# Side-chain changes in a nanobody modelled against a DUF1652 protein

The target is a DUF1652 domain-containing protein from Pseudomonadaceae, possibly a single domain of the full protein. Its site combines the N-terminal loop, several helical segments and the C-terminal tail. The binder is a 116-residue nanobody (VHH).

Target sequence: MAKIRFLDAAALLYNYFQPLVVQVSLQSPTSMVVRLSEKESETSLEVRDIPCRTSLTPTEVFAIIEQIEARIRLDKPELFNRHCVNKARLP

Starting nanobody: QVQLQESGGGLVQAGGSLRLSCVASGRTIRYDINVWFRQAPGKERKFVAAIWEDSGDAAESVKGRFTISRDNAKNTVHLQMNSLKPEDTAVYYCHSVDLSLSQFYWGKGTQVTVSS

Here is the predicted structure of the unmutated complex.
Amino acid sequence: MAKIRFLDAAALLYNYFQPLVVQVSLQSPTSMVVRLSEKESETSLEVRDIPCRTSLTPTEVFAIIEQIEARIRLDKPELFNRHCVNKARLP
Amino acid sequence: QVQLQESGGGLVQAGGSLRLSCVASGRTIRYDINVWFRQAPGKERKFVAAIWEDSGDAAESVKGRFTISRDNAKNTVHLQMNSLKPEDTAVYYCHSVDLSLSQFYWGKGTQVTVSS
């Protein structure tokens, strides 16, 4: 099964969530914390326990995206009001 | 200019099948990650399936029923949907990801309605 290298998967995350600022830090050898924030405010969200491997399948990358989106909706929905996944998806 | 155009949606009875197509123009999508998403009324857009480097996979909720494939000669991605259920009712979107440029392309969507 084809896999995406970690750096390419990270770039995909960074670009998918624009204009939110995405930061990644290690939590353990196999997990990471993803932090999403707005450039011009103190609003941010940390999502823990995200898989961190040298490579990921496309399915795993999109599962991570969905996990992050679910946490935004539960904990900091205002991030979606200013960062809209629809904005990143609209032409 | 890059355009993705979906087709093949419609009304189908539960247990039936549909085959969606996404024709791309303006770029060759063979080297992209090609993805299908769907969005049911009042719900968030959800991942359905992806194909990359001739290897496809699908979300757990549709695995075994839906199969993604690509016809490189026609610059087209397909989603074969079998054993359809009412919960598969949604607008289905074609999506293409250029990893080298970090560019994302979206189609306009095609409606799939599964009646019981």

Structures and outcomes are computed, not measured: each gain or loss reflects how a structure prediction model scores the variant's interface. Numbering is sequential along each chain rather than by an antibody scheme. Target residues are labelled as such, and all others belong to the nanobody. Each trial modifies the running best, initially the starting design.

## 1. V35I/D57K/F104L

V35I/D57K/F104L gives a large predicted loss, and the starting design is kept. Originally, V35 in CDR1 touches target F62, D57 in CDR2 hydrogen-bonds to target T59, and F104 in CDR3 lies against target L12, N15 and Y16. The variant cannot be placed reliably, so its contacts are unknown. Replacing a short acid with a long base is the most drastic change chemically, but any of the three could contribute.

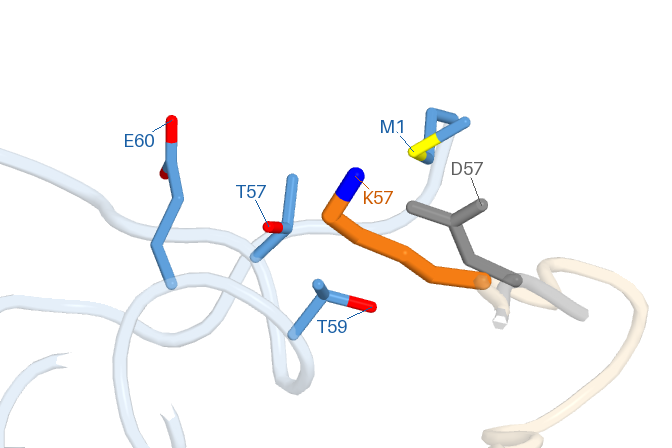
D57K near target M1, T57, T59 and E60, with the variant overlaid on the earlier pose (old side chain gray, new orange, target residues blue). Each close-up shows one of several predicted models, with close polar atoms joined by dashes; the text counts only contacts that most of the models share.

## 2. S55D

S55D scores about level with the running best and is not adopted. S55 in CDR2 only grazes target M1 and A2, whereas the aspartate rests on target M1 and hydrogen-bonds to the backbone of target A2. The added contacts bring no evident benefit, perhaps because bonding to an exposed chain end only replaces bonds to water.

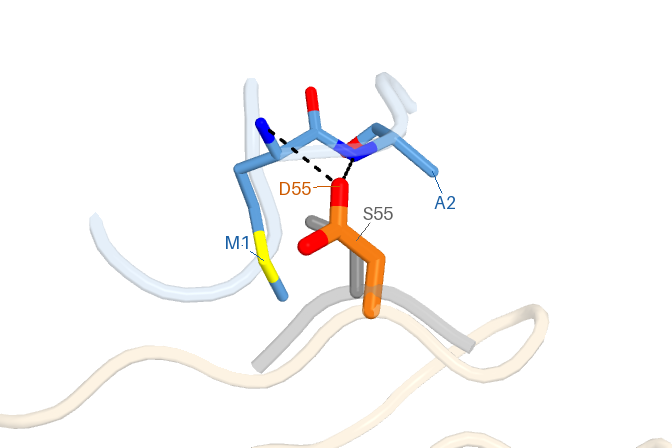
S55D beside target M1 and A2.

## 3. Y31N/S55E/F104M

Y31N/S55E/F104M outperforms the starting design in silico and becomes the running best. Position 31 in CDR1 has no persistent target contact before or after. E55 makes the same contacts as the aspartate in trial 2. M104 retains target L12 and Y16 but releases target N15, and nearby S102 now bonds to that asparagine through its backbone instead of its side chain. Flexible methionine may fit this helical surface better than a rigid ring, although no change is tested alone.

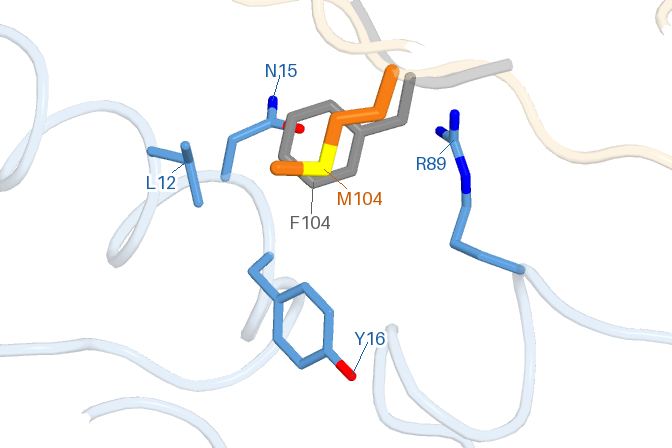
F104M with target L12, N15, Y16 and R89.

## 4. V35F

V35F is inferior by the score and is discarded. Valine contacts target F62, and phenylalanine reaches target P58 as well. The wider contact does not explain the loss, but a large ring may crowd a space that valine already fills adequately.

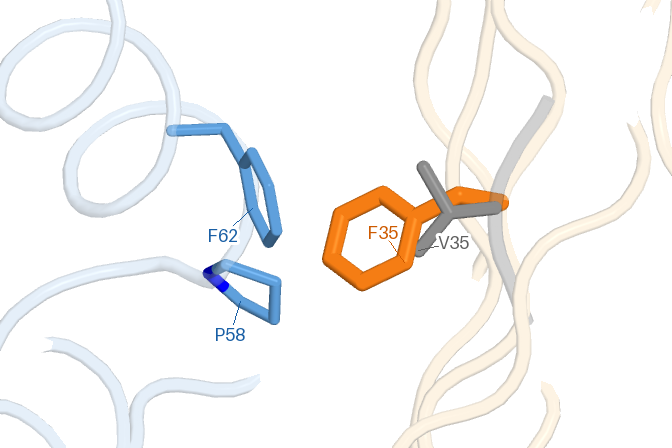
V35F with target P58 and F62.

## 5. V97A/L99I/S102Y

The CDR3 combination V97A/L99I/S102Y makes no clear predicted difference, so the running best stands. Shortening V97 nearly removes its contact with target L12, while position 99 switches from target I4 to target L12. Y102 keeps the backbone bond to target N15, lies against target D8 and A11, and hydrogen-bonds to target D8. Gains and losses may cancel here.

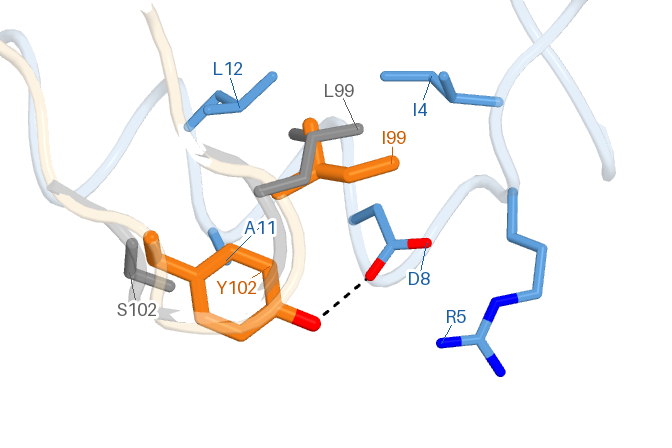
S102Y and L99I with target I4, R5, D8, A11 and L12.

## 6. S102N

S102N yields a predicted gain and is carried forward. Serine offers only a backbone hydrogen bond to target N15. Asparagine keeps it, adds side-chain bonds to target N15 and the backbone of target A11, and sits against both residues. An amide can both donate and accept hydrogen bonds, which plausibly suits this polar patch of helix. The gain comes despite lost contacts elsewhere, including W52 with target I4 and H95 with target F62.

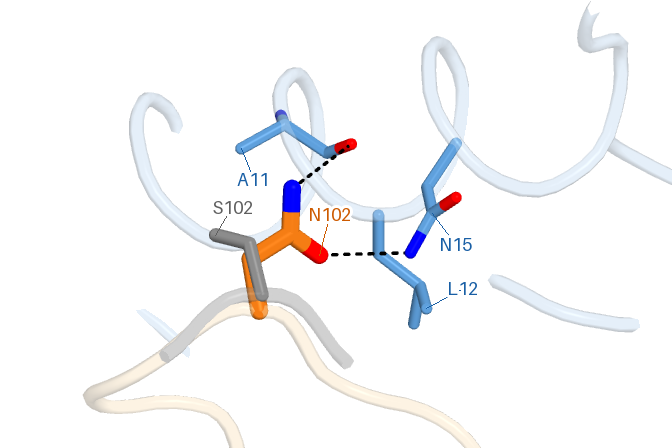
S102N with target A11, L12 and N15.

## 7. I33W/I51R/H95N

I33W/I51R/H95N underperforms heavily in silico and is dropped. I33 in CDR1 touches target I4 and P58. Tryptophan extends this to target L12, T57, V61 and F62 and bonds to the backbone of target A2. However, N95 in CDR3 loses the histidine's hydrogen bond and packing with target Y16, and R51 in CDR2 finds no stable partner. E55 also lets go of the target's N-terminus. An oversized ring, the lost histidine or the new charge could each be responsible.

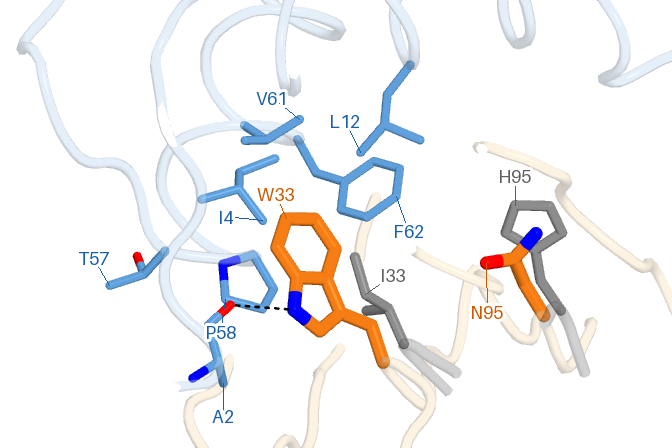
I33W and H95N with target A2, I4, L12, T57, P58, V61 and F62.

## 8. D57L

D57L is far inferior by the score and is not kept. Aspartate touches target M1 and hydrogen-bonds to target T59, whereas the leucine variant has no dependable modelled pose. Leucine is similar in size and shape but cannot form side-chain hydrogen bonds, which suggests that the carboxylate helps position the nanobody.

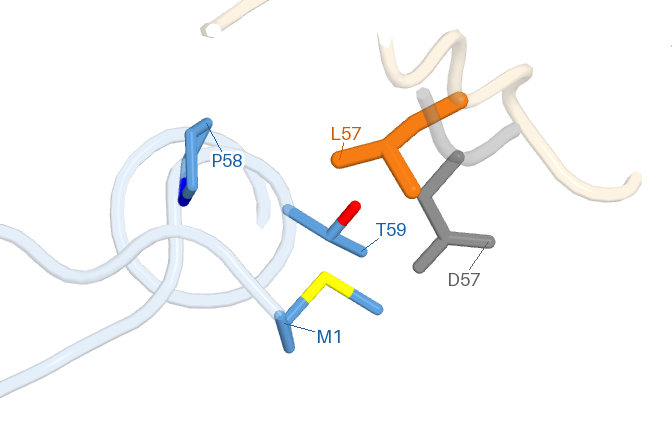
D57L near target M1, P58 and T59.

## 9. A50Y/L99S/N102D

With A50Y/L99S/N102D the predicted loss is large, and the running best is unchanged. In CDR2, Y50 lies against target P58 and T59, where alanine made little contact. S99 gives up the leucine's nonpolar contact with target I4. D102 only brushes target N15 and loses the asparagine's hydrogen bonds. A carboxylate cannot donate to a backbone carbonyl as an amide can, which may account for part of the loss, though the three effects are not separated.

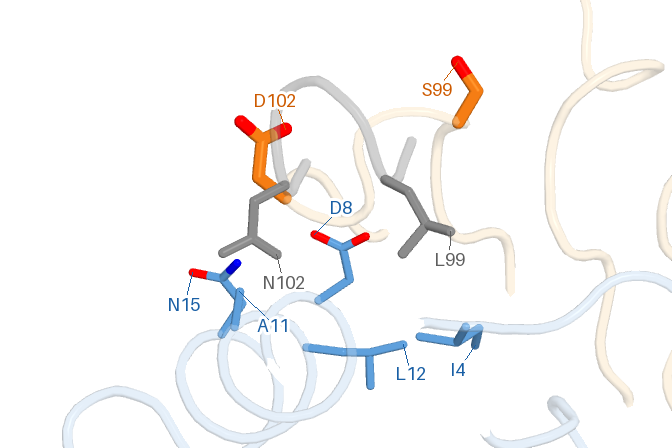
N102D and L99S with target I4, D8, A11, L12 and N15.

## 10. E53L

E53L leaves the score essentially unchanged and is not retained. Both side chains at this CDR2 position touch target A2. Nearby, W52 gains contact with target K3 and I4, while E55 loses a bond to the backbone of target M1. The charge at position 53 appears dispensable.

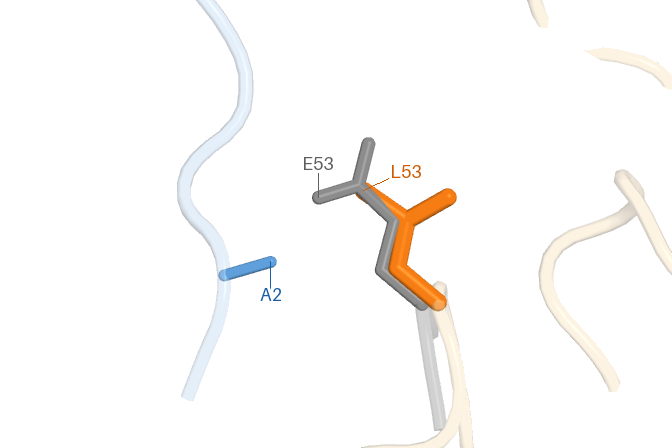
E53L beside target A2.

## 11. D57Y

D57Y underperforms the running best in silico by a wide margin and is set aside. Tyrosine covers target T57, P58 and T59 and bonds to the backbone of target A2, but the aspartate's hydrogen bond to target T59 disappears. Together with trial 8, this suggests that the short acidic side chain matters more than the area covered.

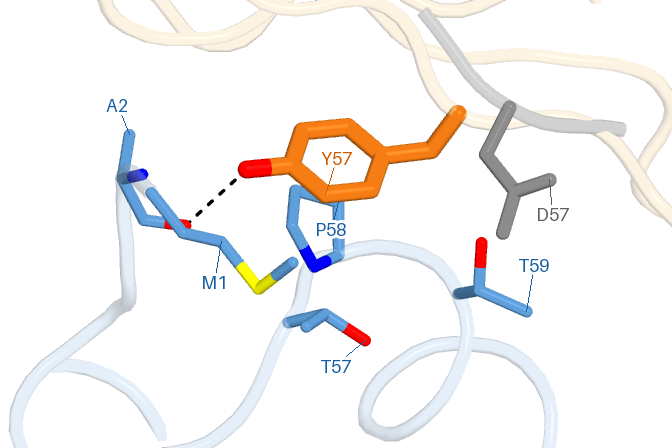
D57Y with target M1, A2, T57, P58 and T59.

## 12. I33F

I33F is superior by the score and becomes the running best. Phenylalanine keeps the isoleucine's contacts with target I4 and P58 and adds target L12 and F62. It probably fills a hydrophobic hollow among these four residues without introducing a polar group. Framework F47 and CDR2 A50 also settle against target P58, and W52 regains target I4, while F47 loses its backbone bond to target E66.

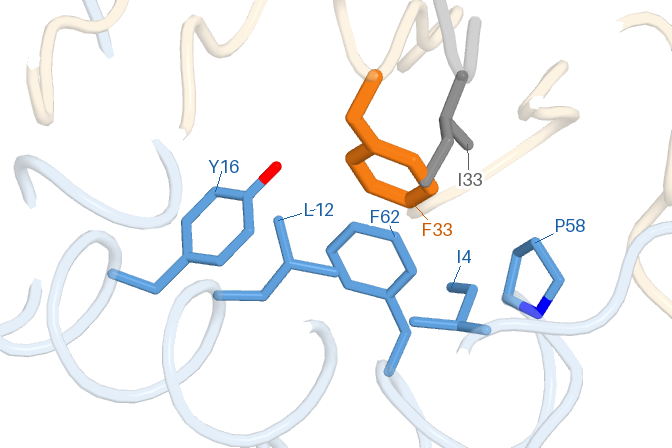
I33F with target I4, L12, Y16, P58 and F62.

## 13. V35I/A58R/Q103R

V35I/A58R/Q103R produces a predicted loss and is not carried forward. I35 touches target F62 as valine does, R58 in CDR2 keeps the backbone bond to target T59, and position 103 in CDR3 still only grazes target N15. These unchanged contacts leave the outcome unexplained. Extra bulk at position 35 would be consistent with trial 4, but the two added positive charges could also matter.

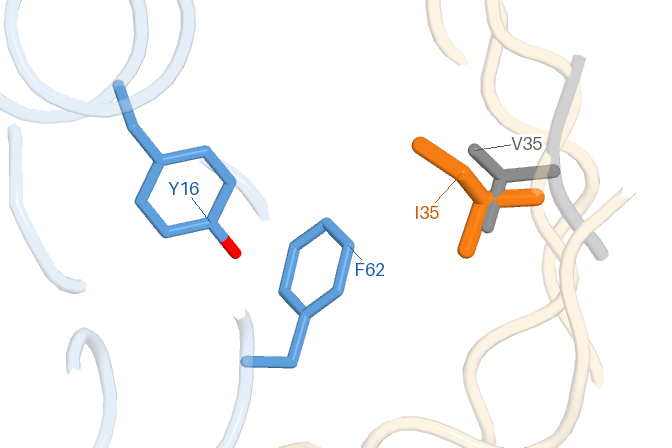
V35I with target Y16 and F62.

## 14. W52M

W52M scores far below the running best and is discarded. The CDR2 tryptophan spans target I4 and D8, whereas methionine retains only target D8. The backbone-to-backbone bond between G56 and target A2 is also lost, as is the packing of H95 against target Y16. The broad, rigid indole may hold the target's N-terminal segment in place in a way that a thin, flexible chain cannot.

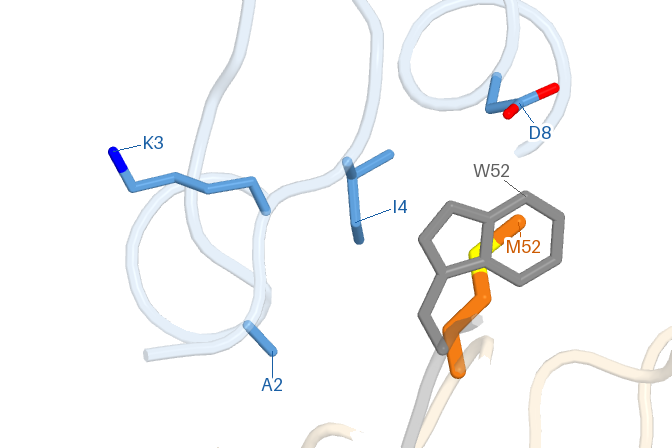
W52M with target A2, K3, I4 and D8.

## 15. F33H

F33H brings a large predicted loss, so F33 stays. Of the phenylalanine's four partners, histidine keeps only target I4. The hydrogen bonds from G56 to target A2 and from H95 to target Y16 disappear, along with the salt bridge from framework E44 to target R89. A smaller, polar ring seems a poor match for this nonpolar hollow.

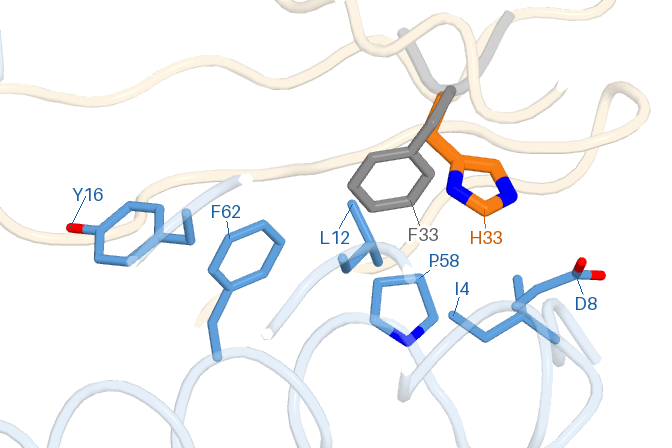
F33H with target I4, D8, L12, Y16, P58 and F62.

## 16. F33Y

F33Y is much inferior by the score and is not adopted. Tyrosine keeps target I4 and L12 and hydrogen-bonds to target D8, but leaves target P58 and F62. W52 loses target I4, and the G56 and H95 hydrogen bonds again break. The hydroxyl may draw the ring out of the hollow toward a polar partner, so aromatic character alone appears insufficient.

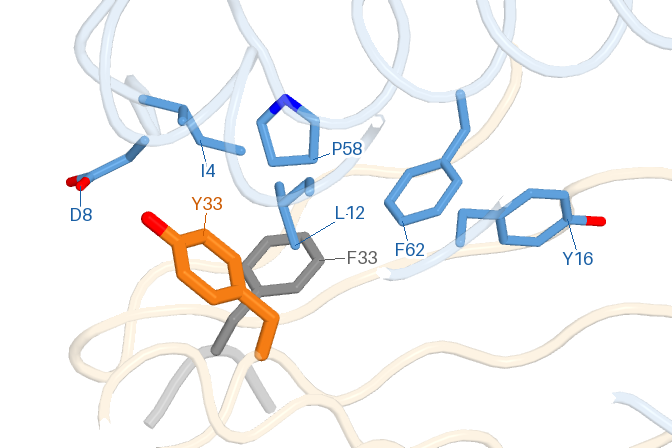
F33Y with target I4, D8, L12, Y16, P58 and F62.

## 17. D57Y

D57Y, now on the F33 background, underperforms sharply in silico and is dropped. Here aspartate touches target P58 and hydrogen-bonds to both the side chain and backbone of target T59. Tyrosine keeps target P58 but trades both bonds for one to the backbone of target A2. The pose shifts, separating F47 from target P58 and T59 and breaking the salt bridge between E44 and target R89. This supports an anchoring role for D57.

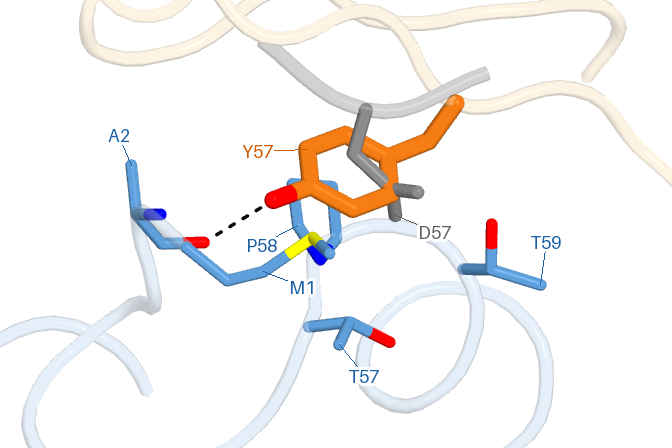
D57Y with target M1, A2, T57, P58 and T59.

## The best design

The best design comes from trial 12 and carries Y31N/I33F/S55E/S102N/F104M. It is far superior to the start by the score, and its interface is modelled with confidence.

Final nanobody: QVQLQESGGGLVQAGGSLRLSCVASGRTIRNDFNVWFRQAPGKERKFVAAIWEDEGDAAESVKGRFTISRDNAKNTVHLQMNSLKPEDTAVYYCHSVDLSLNQMYWGKGTQVTVSS

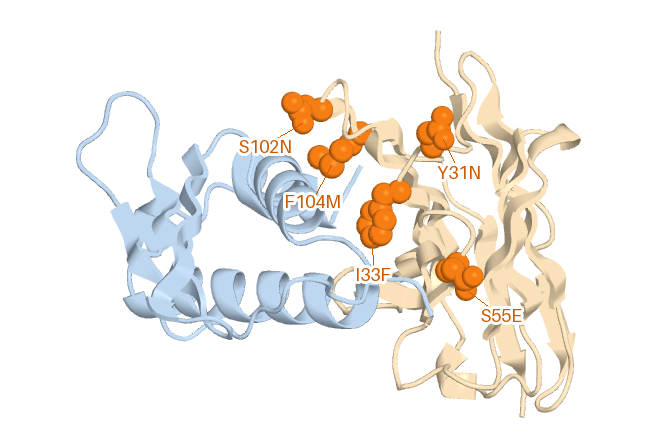
The whole final complex, with the target pale blue, the nanobody pale orange and the side chains that differ from the start as orange spheres.

## What the predictions favor

The predictions favor a closely fitted hydrophobic center. Phenylalanine at position 33 bridges target I4, L12, P58 and F62, and tryptophan at position 52 covers target I4 and D8. A small valine at position 35 joins F37 and F47 against target F62.

Around this center, short polar side chains are preferred: aspartate at position 57 for target T59 and asparagine at position 102 for target N15. The best model also pairs H95 and M104 with target Y16, V97 and L99 with target L12, and E44 with target R73 and R89, while R45 and W106 meet the target's C-terminal tail. Their individual contributions are not isolated. Positions 53 and 55 tolerate the single changes tried.

The changes to avoid are polar rings at position 33, a bulky ring at position 35, a slimmer replacement for W52 and loss of the D57 carboxylate. Additional contacts alone do not ensure a predicted gain, especially when they displace the hydrogen bonds to target T59 or the packing around target P58 and F62.